Scientist: Our target is a bacterial phage tail assembly protein, or possibly one domain of it, and the binder is a nanobody, numbered sequentially along its chain.

Target: MEIKLSKEIEFEGKKYAELAIDLDELTGRDLVDAGVEASAITGRPVTDIDKTYQTCVAAKAAKVPPDMLFTLPARDFAKITSRVQNFLLSD

Starting nanobody: QVQLVESGGALVQPGGSLRLSCAASGFTVSGLSMRWYRQAPGKEREWVAGMYGLGYYTSYEDSVKGRFTISRDDARNTVYLQMNSLKPEDTAVYYCNVRSGPDYWGQGTQVTVSS

A model of the two together, with the target as the first chain:
Amino acid sequence: MEIKLSKEIEFEGKKYAELAIDLDELTGRDLVDAGVEASAITGRPVTDIDKTYQTCVAAKAAKVPPDMLFTLPARDFAKITSRVQNFLLSD
Amino acid sequence: QVQLVESGGALVQPGGSLRLSCAASGFTVSGLSMRWYRQAPGKEREWVAGMYGLGYYTSYEDSVKGRFTISRDDARNTVYLQMNSLKPEDTAVYYCNVRSGPDYWGQGTQVTVSS
Repeated sequence: MEIKLSKEIEFEGKKYAELAIDLDELTGRDLVDAGVEASAITGRPVTDIDKTYQTCVAAKAAKVPPDMLFTLPARDFAKITSRVQNFLLSD
Repeated sequence: QVQLVESGGALVQPGGSLRLSCAASGFTVSGLSMRWYRQAPGKEREWVAGMYGLGYYTSYEDSVKGRFTISRDDARNTVYLQMNSLKPEDTAVYYCNVRSGPDYWGQGTQVTVSS
């Protein structure tokens, strides 16, 4: 999926106006690795409803640092994490 | 107790190489965002390099790209910055940063590139 950001952001010398978040190209390994990354950030095990986990999954799909996603405007962040949650929990 | 300790800073001649280390204790660095920053005299601290997640993504500030390499040794819980082809403008105090919810910073290690 492609998500147009509500404004252009700059993170570590790169500018972002939209993100290509292709969740269907992720593998099971990608989801497991995102769990390890998210648990390292939170210091606890994570679940499919944890925003940190959803952020790490999105970052992997978009090939961006998860730290960049945490700097997004809240509405953009909520849209992205909701799409990831639906992907993880839907049949 | 959480601690980051940088080491490996030295005086080197232009064109030389150094490897900086950032040893972490009190937490595991694997999977976290790891960064190197530097601060030259009279200048603001600037981002140099980052390694994100389990190492699938790295990025570099333009002036160091191709010369510096960030890496991680999970067994030693240590992050490295390999600096090659050093120039006088690389002279700075180098800091390692880890974000694990809160930001953690080391004390810095001095790199001086001079004849």

What is the site like?

Colleague: It includes a helical stretch from D33 to I41, a segment from A59 to D67, and F11, E12 and K14, so it mixes charged and nonpolar patches. The structures and outcomes we discuss are computed, and remain unverified by measurement.

Scientist: The first change is G101D, in the binder's CDR3, where the glycine has no stable contact with the target. What happens?

Colleague: Computed binding goes down, and the mutant has no reliable pose. The site already carries several acidic residues, so another negative charge may be unwelcome.

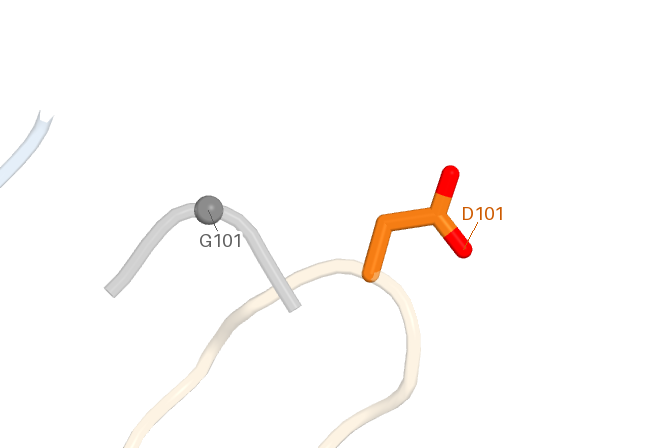
G101D laid onto the parent's pose, with no target residue near enough to draw; close-ups show old side chains in gray, new ones in orange and target residues in blue. Throughout, dashed lines are the polar contacts of just the one model drawn; the text counts only contacts that most of the models share.

Scientist: And the opposite charge, G101R?

Colleague: That is predicted to be tolerated, with no gain. The arginine finds no lasting partner, though the binder's R99 now rests against target D67. Since a large residue fits, the trouble with aspartate probably isn't size. We keep the glycine.

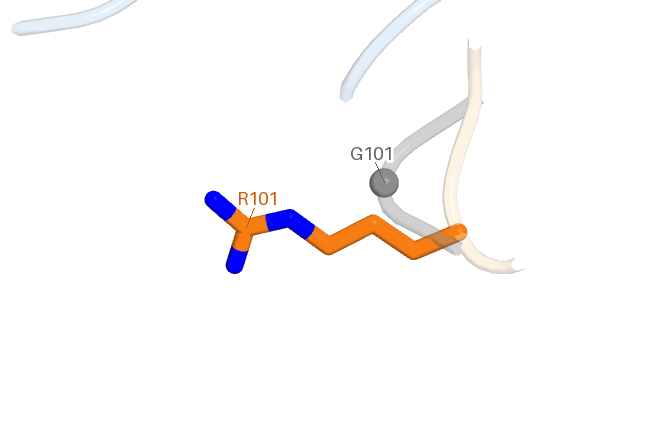
G101R, with no target residue near enough to draw.

Scientist: In CDR2, G53 just grazes the target's E37. What does G53Y do?

Colleague: It is predicted to be very damaging, and no convincing pose emerges. The loop may lie too close to the target to accommodate a side chain, or may need a backbone shape that glycine allows.

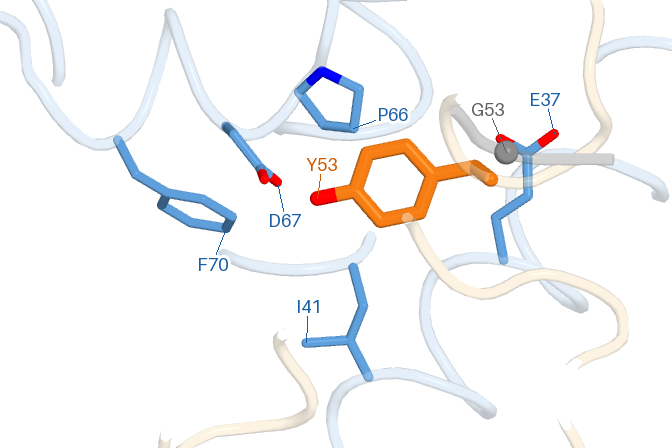
G53Y laid onto the parent's pose, with target E37, I41, P66, D67 and F70.

Scientist: Y56, in the same loop, lies against target K60 and hydrogen-bonds to the backbone of V64. How about Y56W?

Colleague: Computed binding goes up. The hydrogen bond is gone, but tryptophan packs against the target's A59, K60 and K63. Lysines have long hydrocarbon stems, and covering those with a broader ring likely outweighs the lost bond. This mutant becomes the parent sequence.

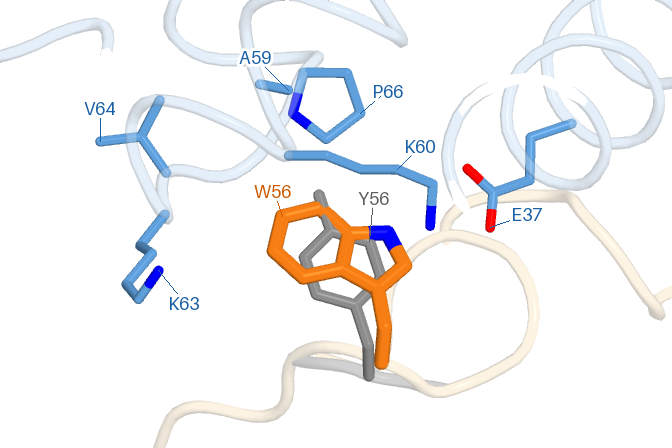
Y56W, with target E37, A59, K60, K63, V64 and P66.

Scientist: G31, in CDR1, makes only glancing contact with the target's E37 and A40. What comes of G31A?

Colleague: A steep fall in computed binding, with no dependable pose. Alanine adds only a methyl group, so I infer that this position needs glycine's backbone freedom or its close approach to the helix.

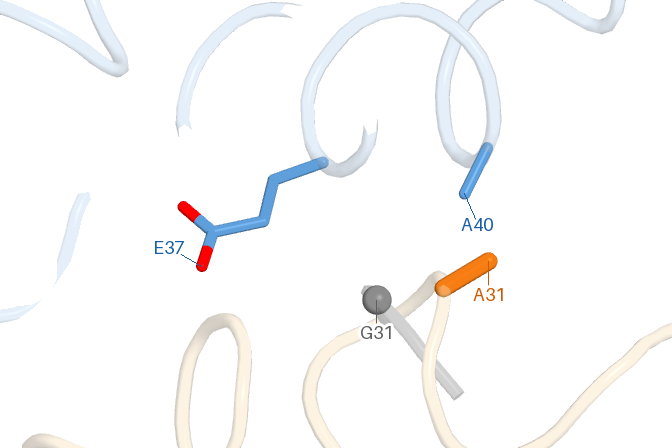
G31A laid onto the parent's pose, with target E37 and A40.

Scientist: S100G removes a CDR3 side chain that brushes the target's A40 and I41. Does it matter?

Colleague: Computed binding stays about level. The glycine still brushes I41, and the binder's G101 gains a backbone-to-backbone hydrogen bond with that residue. Extra flexibility may offset the bond's value. The serine stays.

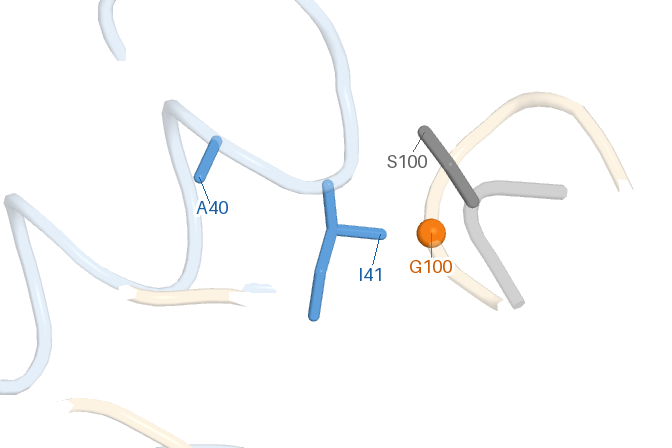
S100G, with target A40 and I41.

Scientist: S59, in CDR2, has no persistent partner on the target. What about S59R?

Colleague: It is predicted to be tolerated but no better, so it isn't kept. The arginine forms a salt bridge with target E12, hydrogen-bonds to its backbone and packs against P65. Meanwhile the binder's Y57 trades a hydrogen bond to K14 for one to the K63 backbone, and leans on V64. Binder R35 already pairs with E12, so a second arginine may add little.

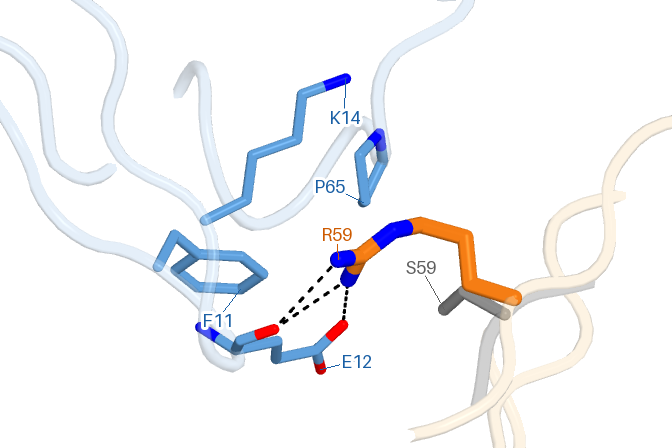
S59R, with target F11, E12, K14 and P65.

Scientist: Y52, also in CDR2, hydrogen-bonds to target E12 and sits against P65 and P66. How does Y52L fare?

Colleague: Computed binding drops sharply, and the mutant's placement is uncertain. Aromatic rings stack well on proline, and tyrosine's hydroxyl can bond to a carboxylate. Leucine offers neither feature, which may explain the loss.

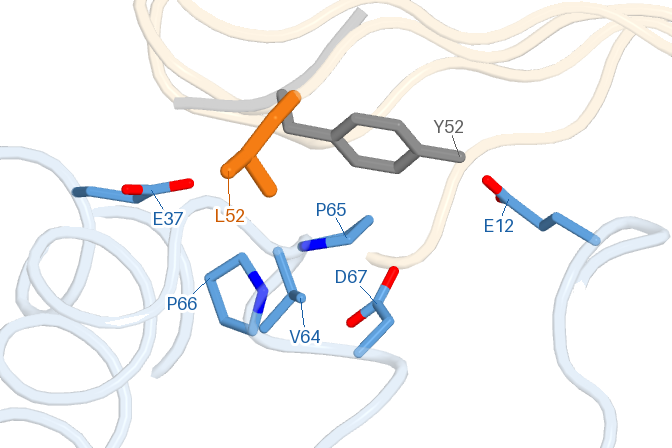
Y52L, with target E12, E37, V64, P65, P66 and D67.

Scientist: In the parent sequence, Y57 hydrogen-bonds to the target's K14 and packs against K63 and P65. What if it becomes arginine, Y57R?

Colleague: That change is predicted to be damaging. The arginine holds no stable contact with the target. It gives up the ring's packing, and the two lysines probably repel its positive charge.

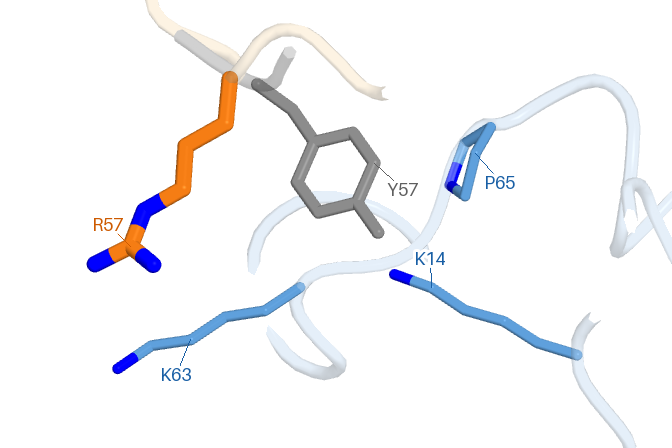
Y57R, with target K14, K63 and P65.

Scientist: Back at Y52, with its bond to target E12 and its ring on the two prolines, what does Y52P do?

Colleague: Computed binding goes down a long way, again without a trustworthy pose. Like leucine, proline lacks the aromatic ring and hydroxyl, and its constrained backbone may also distort CDR2.

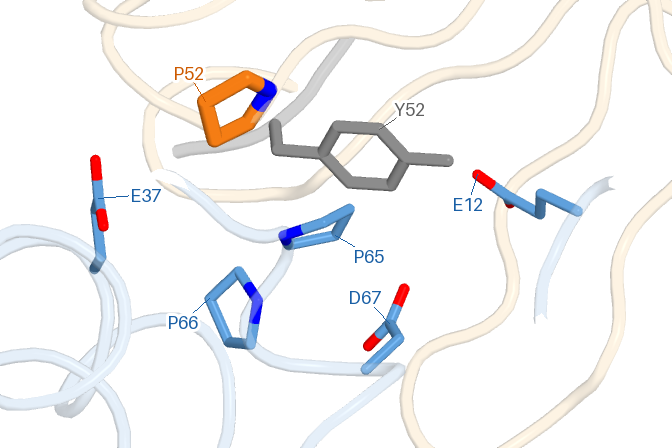
Y52P, with target E12, E37, P65, P66 and D67.

Scientist: G31Y puts a ring where the binder's glycine skims target E37 and A40. What is the result?

Colleague: It is predicted to be severely damaging. The tyrosine does reach target V36, but the binder loses the hydrogen bond from S33 to D67, the backbone hydrogen bond between L54 and E37, and W56's packing on A59. Together with alanine, this suggests that a side chain here upsets the fit of the surrounding loops.

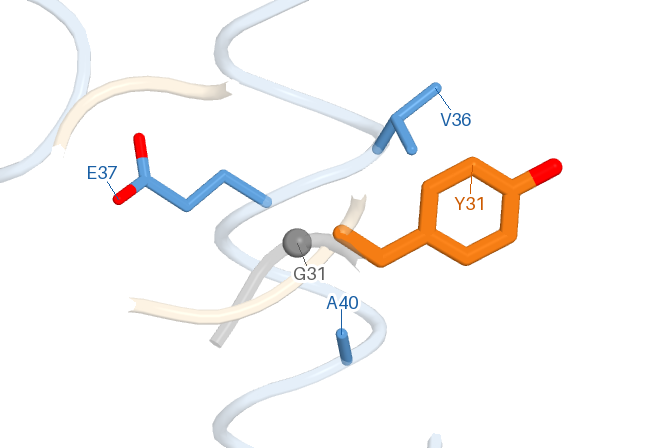
G31Y, with target V36, E37 and A40.

Scientist: And Y52I, in place of the tyrosine that links target E12 with P65 and P66?

Colleague: Computed binding goes down, though less than with leucine or proline. Isoleucine still packs on both prolines but cannot bond to E12. The binder's S33 loses its bond to D67, while W56 gains one to E37. Nonpolar packing seems to do only part of tyrosine's job, and the contacts don't reveal why isoleucine copes better than leucine.

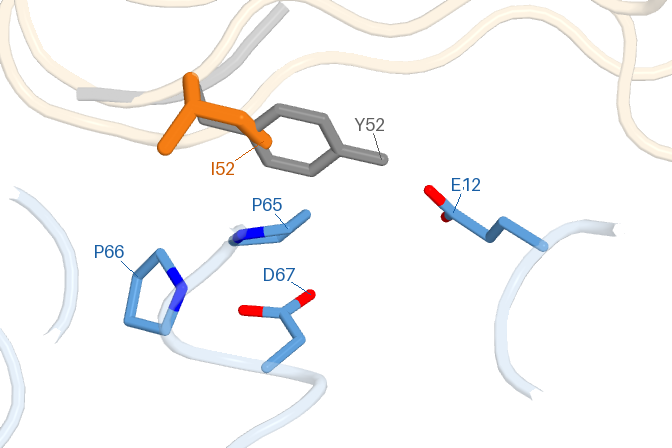
Y52I, with target E12, P65, P66 and D67.

Scientist: G53S adds a small polar side chain where the binder's glycine lightly touches target E37. How does that go?

Colleague: The prediction is heavily damaging, with no well-defined pose. Serine does about as poorly as tyrosine, so the position appears to need glycine itself, for either clearance or loop shape.

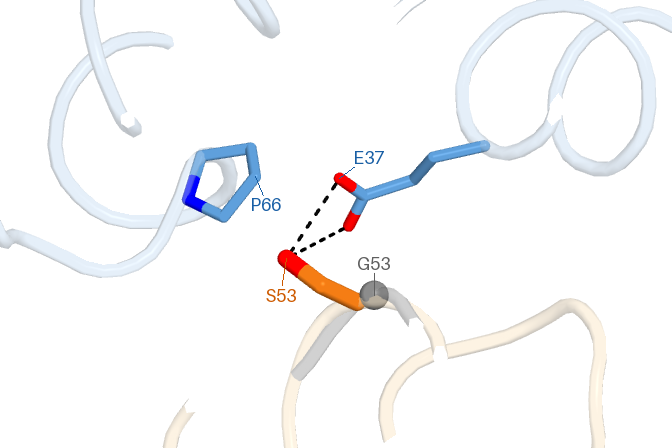
G53S, with target E37 and P66.

Scientist: S30, in CDR1, only skims the target's A40. What about S30R?

Colleague: This change is predicted to be advantageous, and it joins W56 in the parent sequence. The arginine merely grazes target V36 and A40, and the binder's Y57 loses its hydrogen bond to K14, so direct contacts don't explain the gain. General attraction to the helix's acidic D33 and E37 is one possibility.

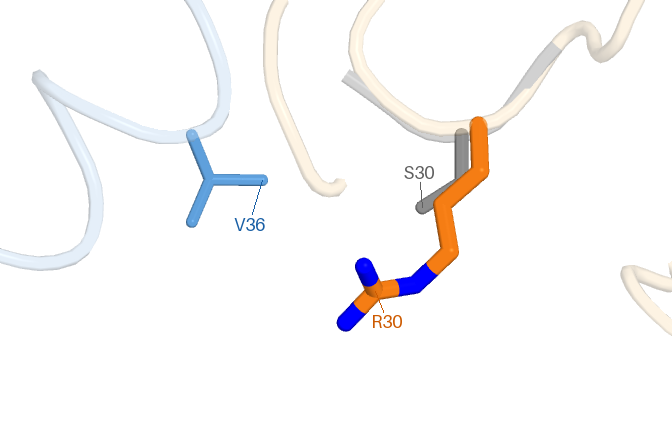
S30R, with target V36.

Scientist: Nearby, the binder's L32 nestles against target A40 and I41. What happens with L32F?

Colleague: Computed binding falls greatly, and no pose can be relied on. Phenylalanine is hydrophobic too, but larger and more rigid, and it probably can't settle into the space that leucine fills against the helix.

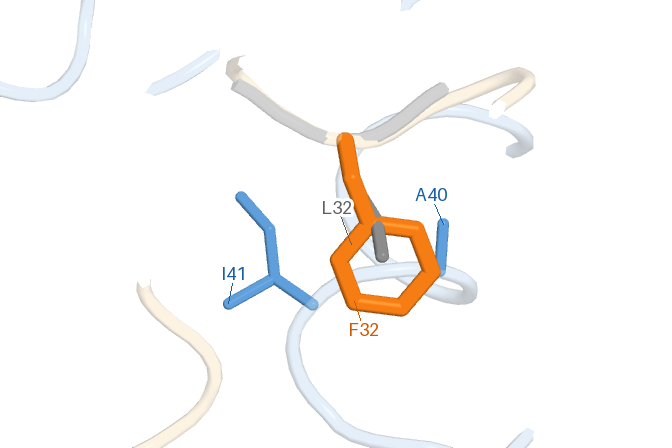
L32F laid onto the parent's pose, with target A40 and I41.

Scientist: R99, in CDR3, forms a salt bridge with target D67 in the starting design, but hardly touches it in the current parent sequence. What does R99N do?

Colleague: It is predicted to be tolerated, without benefit. Asparagine touches D67 just as lightly, and the binder's Y57 regains its bond to K14. The positive charge seems dispensable in this background, though we carry the arginine forward.

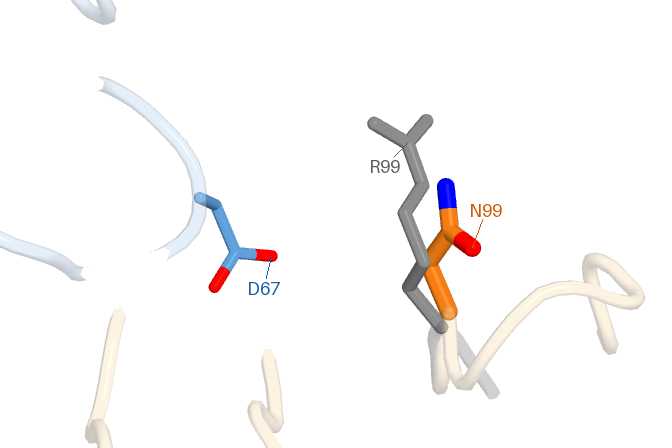
R99N, with target D67.

Scientist: M34 sits in CDR1 and makes no regular contact with the target. And M34T?

Colleague: Computed binding goes up, so T34 enters the parent sequence. Threonine makes no regular contact either, leaving the gain unexplained by the interface. This position usually faces the nanobody's core, and it might influence how the adjacent S33 and R35 are presented.

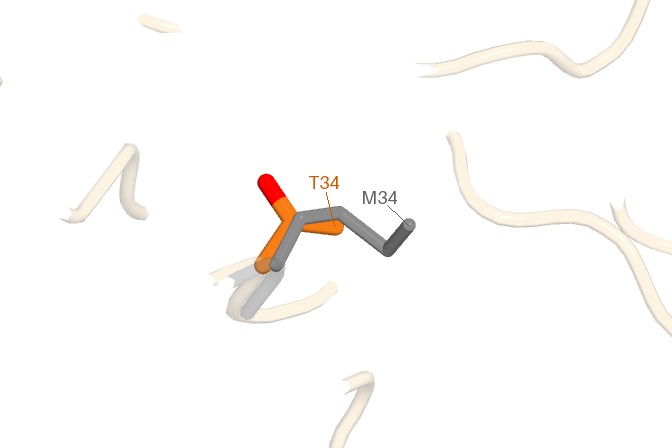
M34T, with no target residue near enough to draw.

Scientist: In this new parent sequence, the binder's S100 lightly touches target A40. How does S100G fare now?

Colleague: Computed binding is essentially unchanged. The glycine grazes I41, and the binder's G101 again makes a backbone hydrogen bond with it, but R99 loses the D67 salt bridge it has in this parent. These effects may cancel, and we retain the serine.

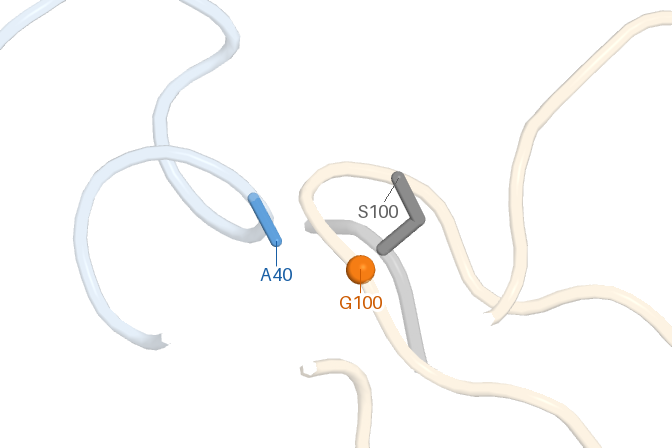
S100G, with target A40.

Scientist: R35, in CDR1, forms salt bridges with both E12 and D67 on the target. What follows from R35Y?

Colleague: That mutant is predicted to be highly damaging. Tyrosine hydrogen-bonds to D67, but both salt bridges disappear. The binder's Y52 also loses its bond to E12 and its packing on D67, and Y57 comes off K63. A positive charge between the two acids likely anchors this whole region.

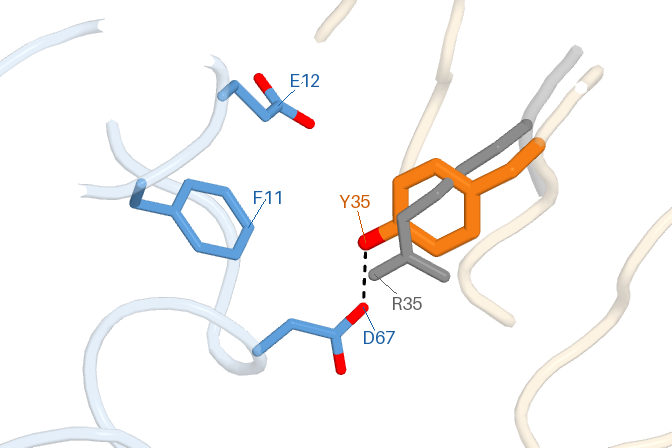
R35Y, with target F11, E12 and D67.

Scientist: So which design is best overall?

Colleague: The one combining Y56W, S30R and M34T. Its predicted binding is far better than that of the starting design, although confidence in the modelled interface is only moderate.

Final nanobody: QVQLVESGGALVQPGGSLRLSCAASGFTVRGLSTRWYRQAPGKEREWVAGMYGLGWYTSYEDSVKGRFTISRDDARNTVYLQMNSLKPEDTAVYYCNVRSGPDYWGQGTQVTVSS

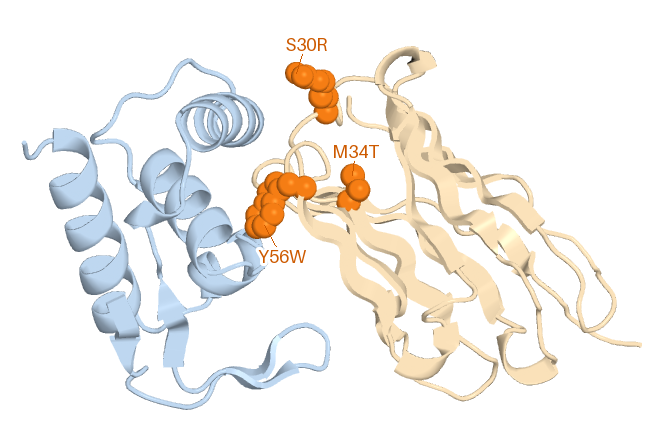
The final complex, with the target in pale blue, the binder in pale orange and the side chains that differ from the start as orange spheres.

Scientist: What does this target want from a binder?

Colleague: The predictions favor an arginine at binder position 35, bridging target E12 and D67, and a tyrosine at 52, bonding to E12 while covering P65 and P66. They favor a broad tryptophan ring at 56 against A59, K60 and K63, a tyrosine at 57 against K63 and P65, and leucine at 32 on A40 and I41. The binder's S33, W47 and L54 also contact D67, E12 and the helix respectively, but no mutant tests them. Arginine at 30 and threonine at 34 help for less obvious reasons.

They argue against adding side chains at the binder's glycines 31 and 53, enlarging L32, or replacing R35 or Y52. They also disfavor an acid at 101 and a positive charge at 57, beside the target's lysines. Positions 59, 99 and 100 accept the changes tried, but new contacts there bring no net gain in computed binding.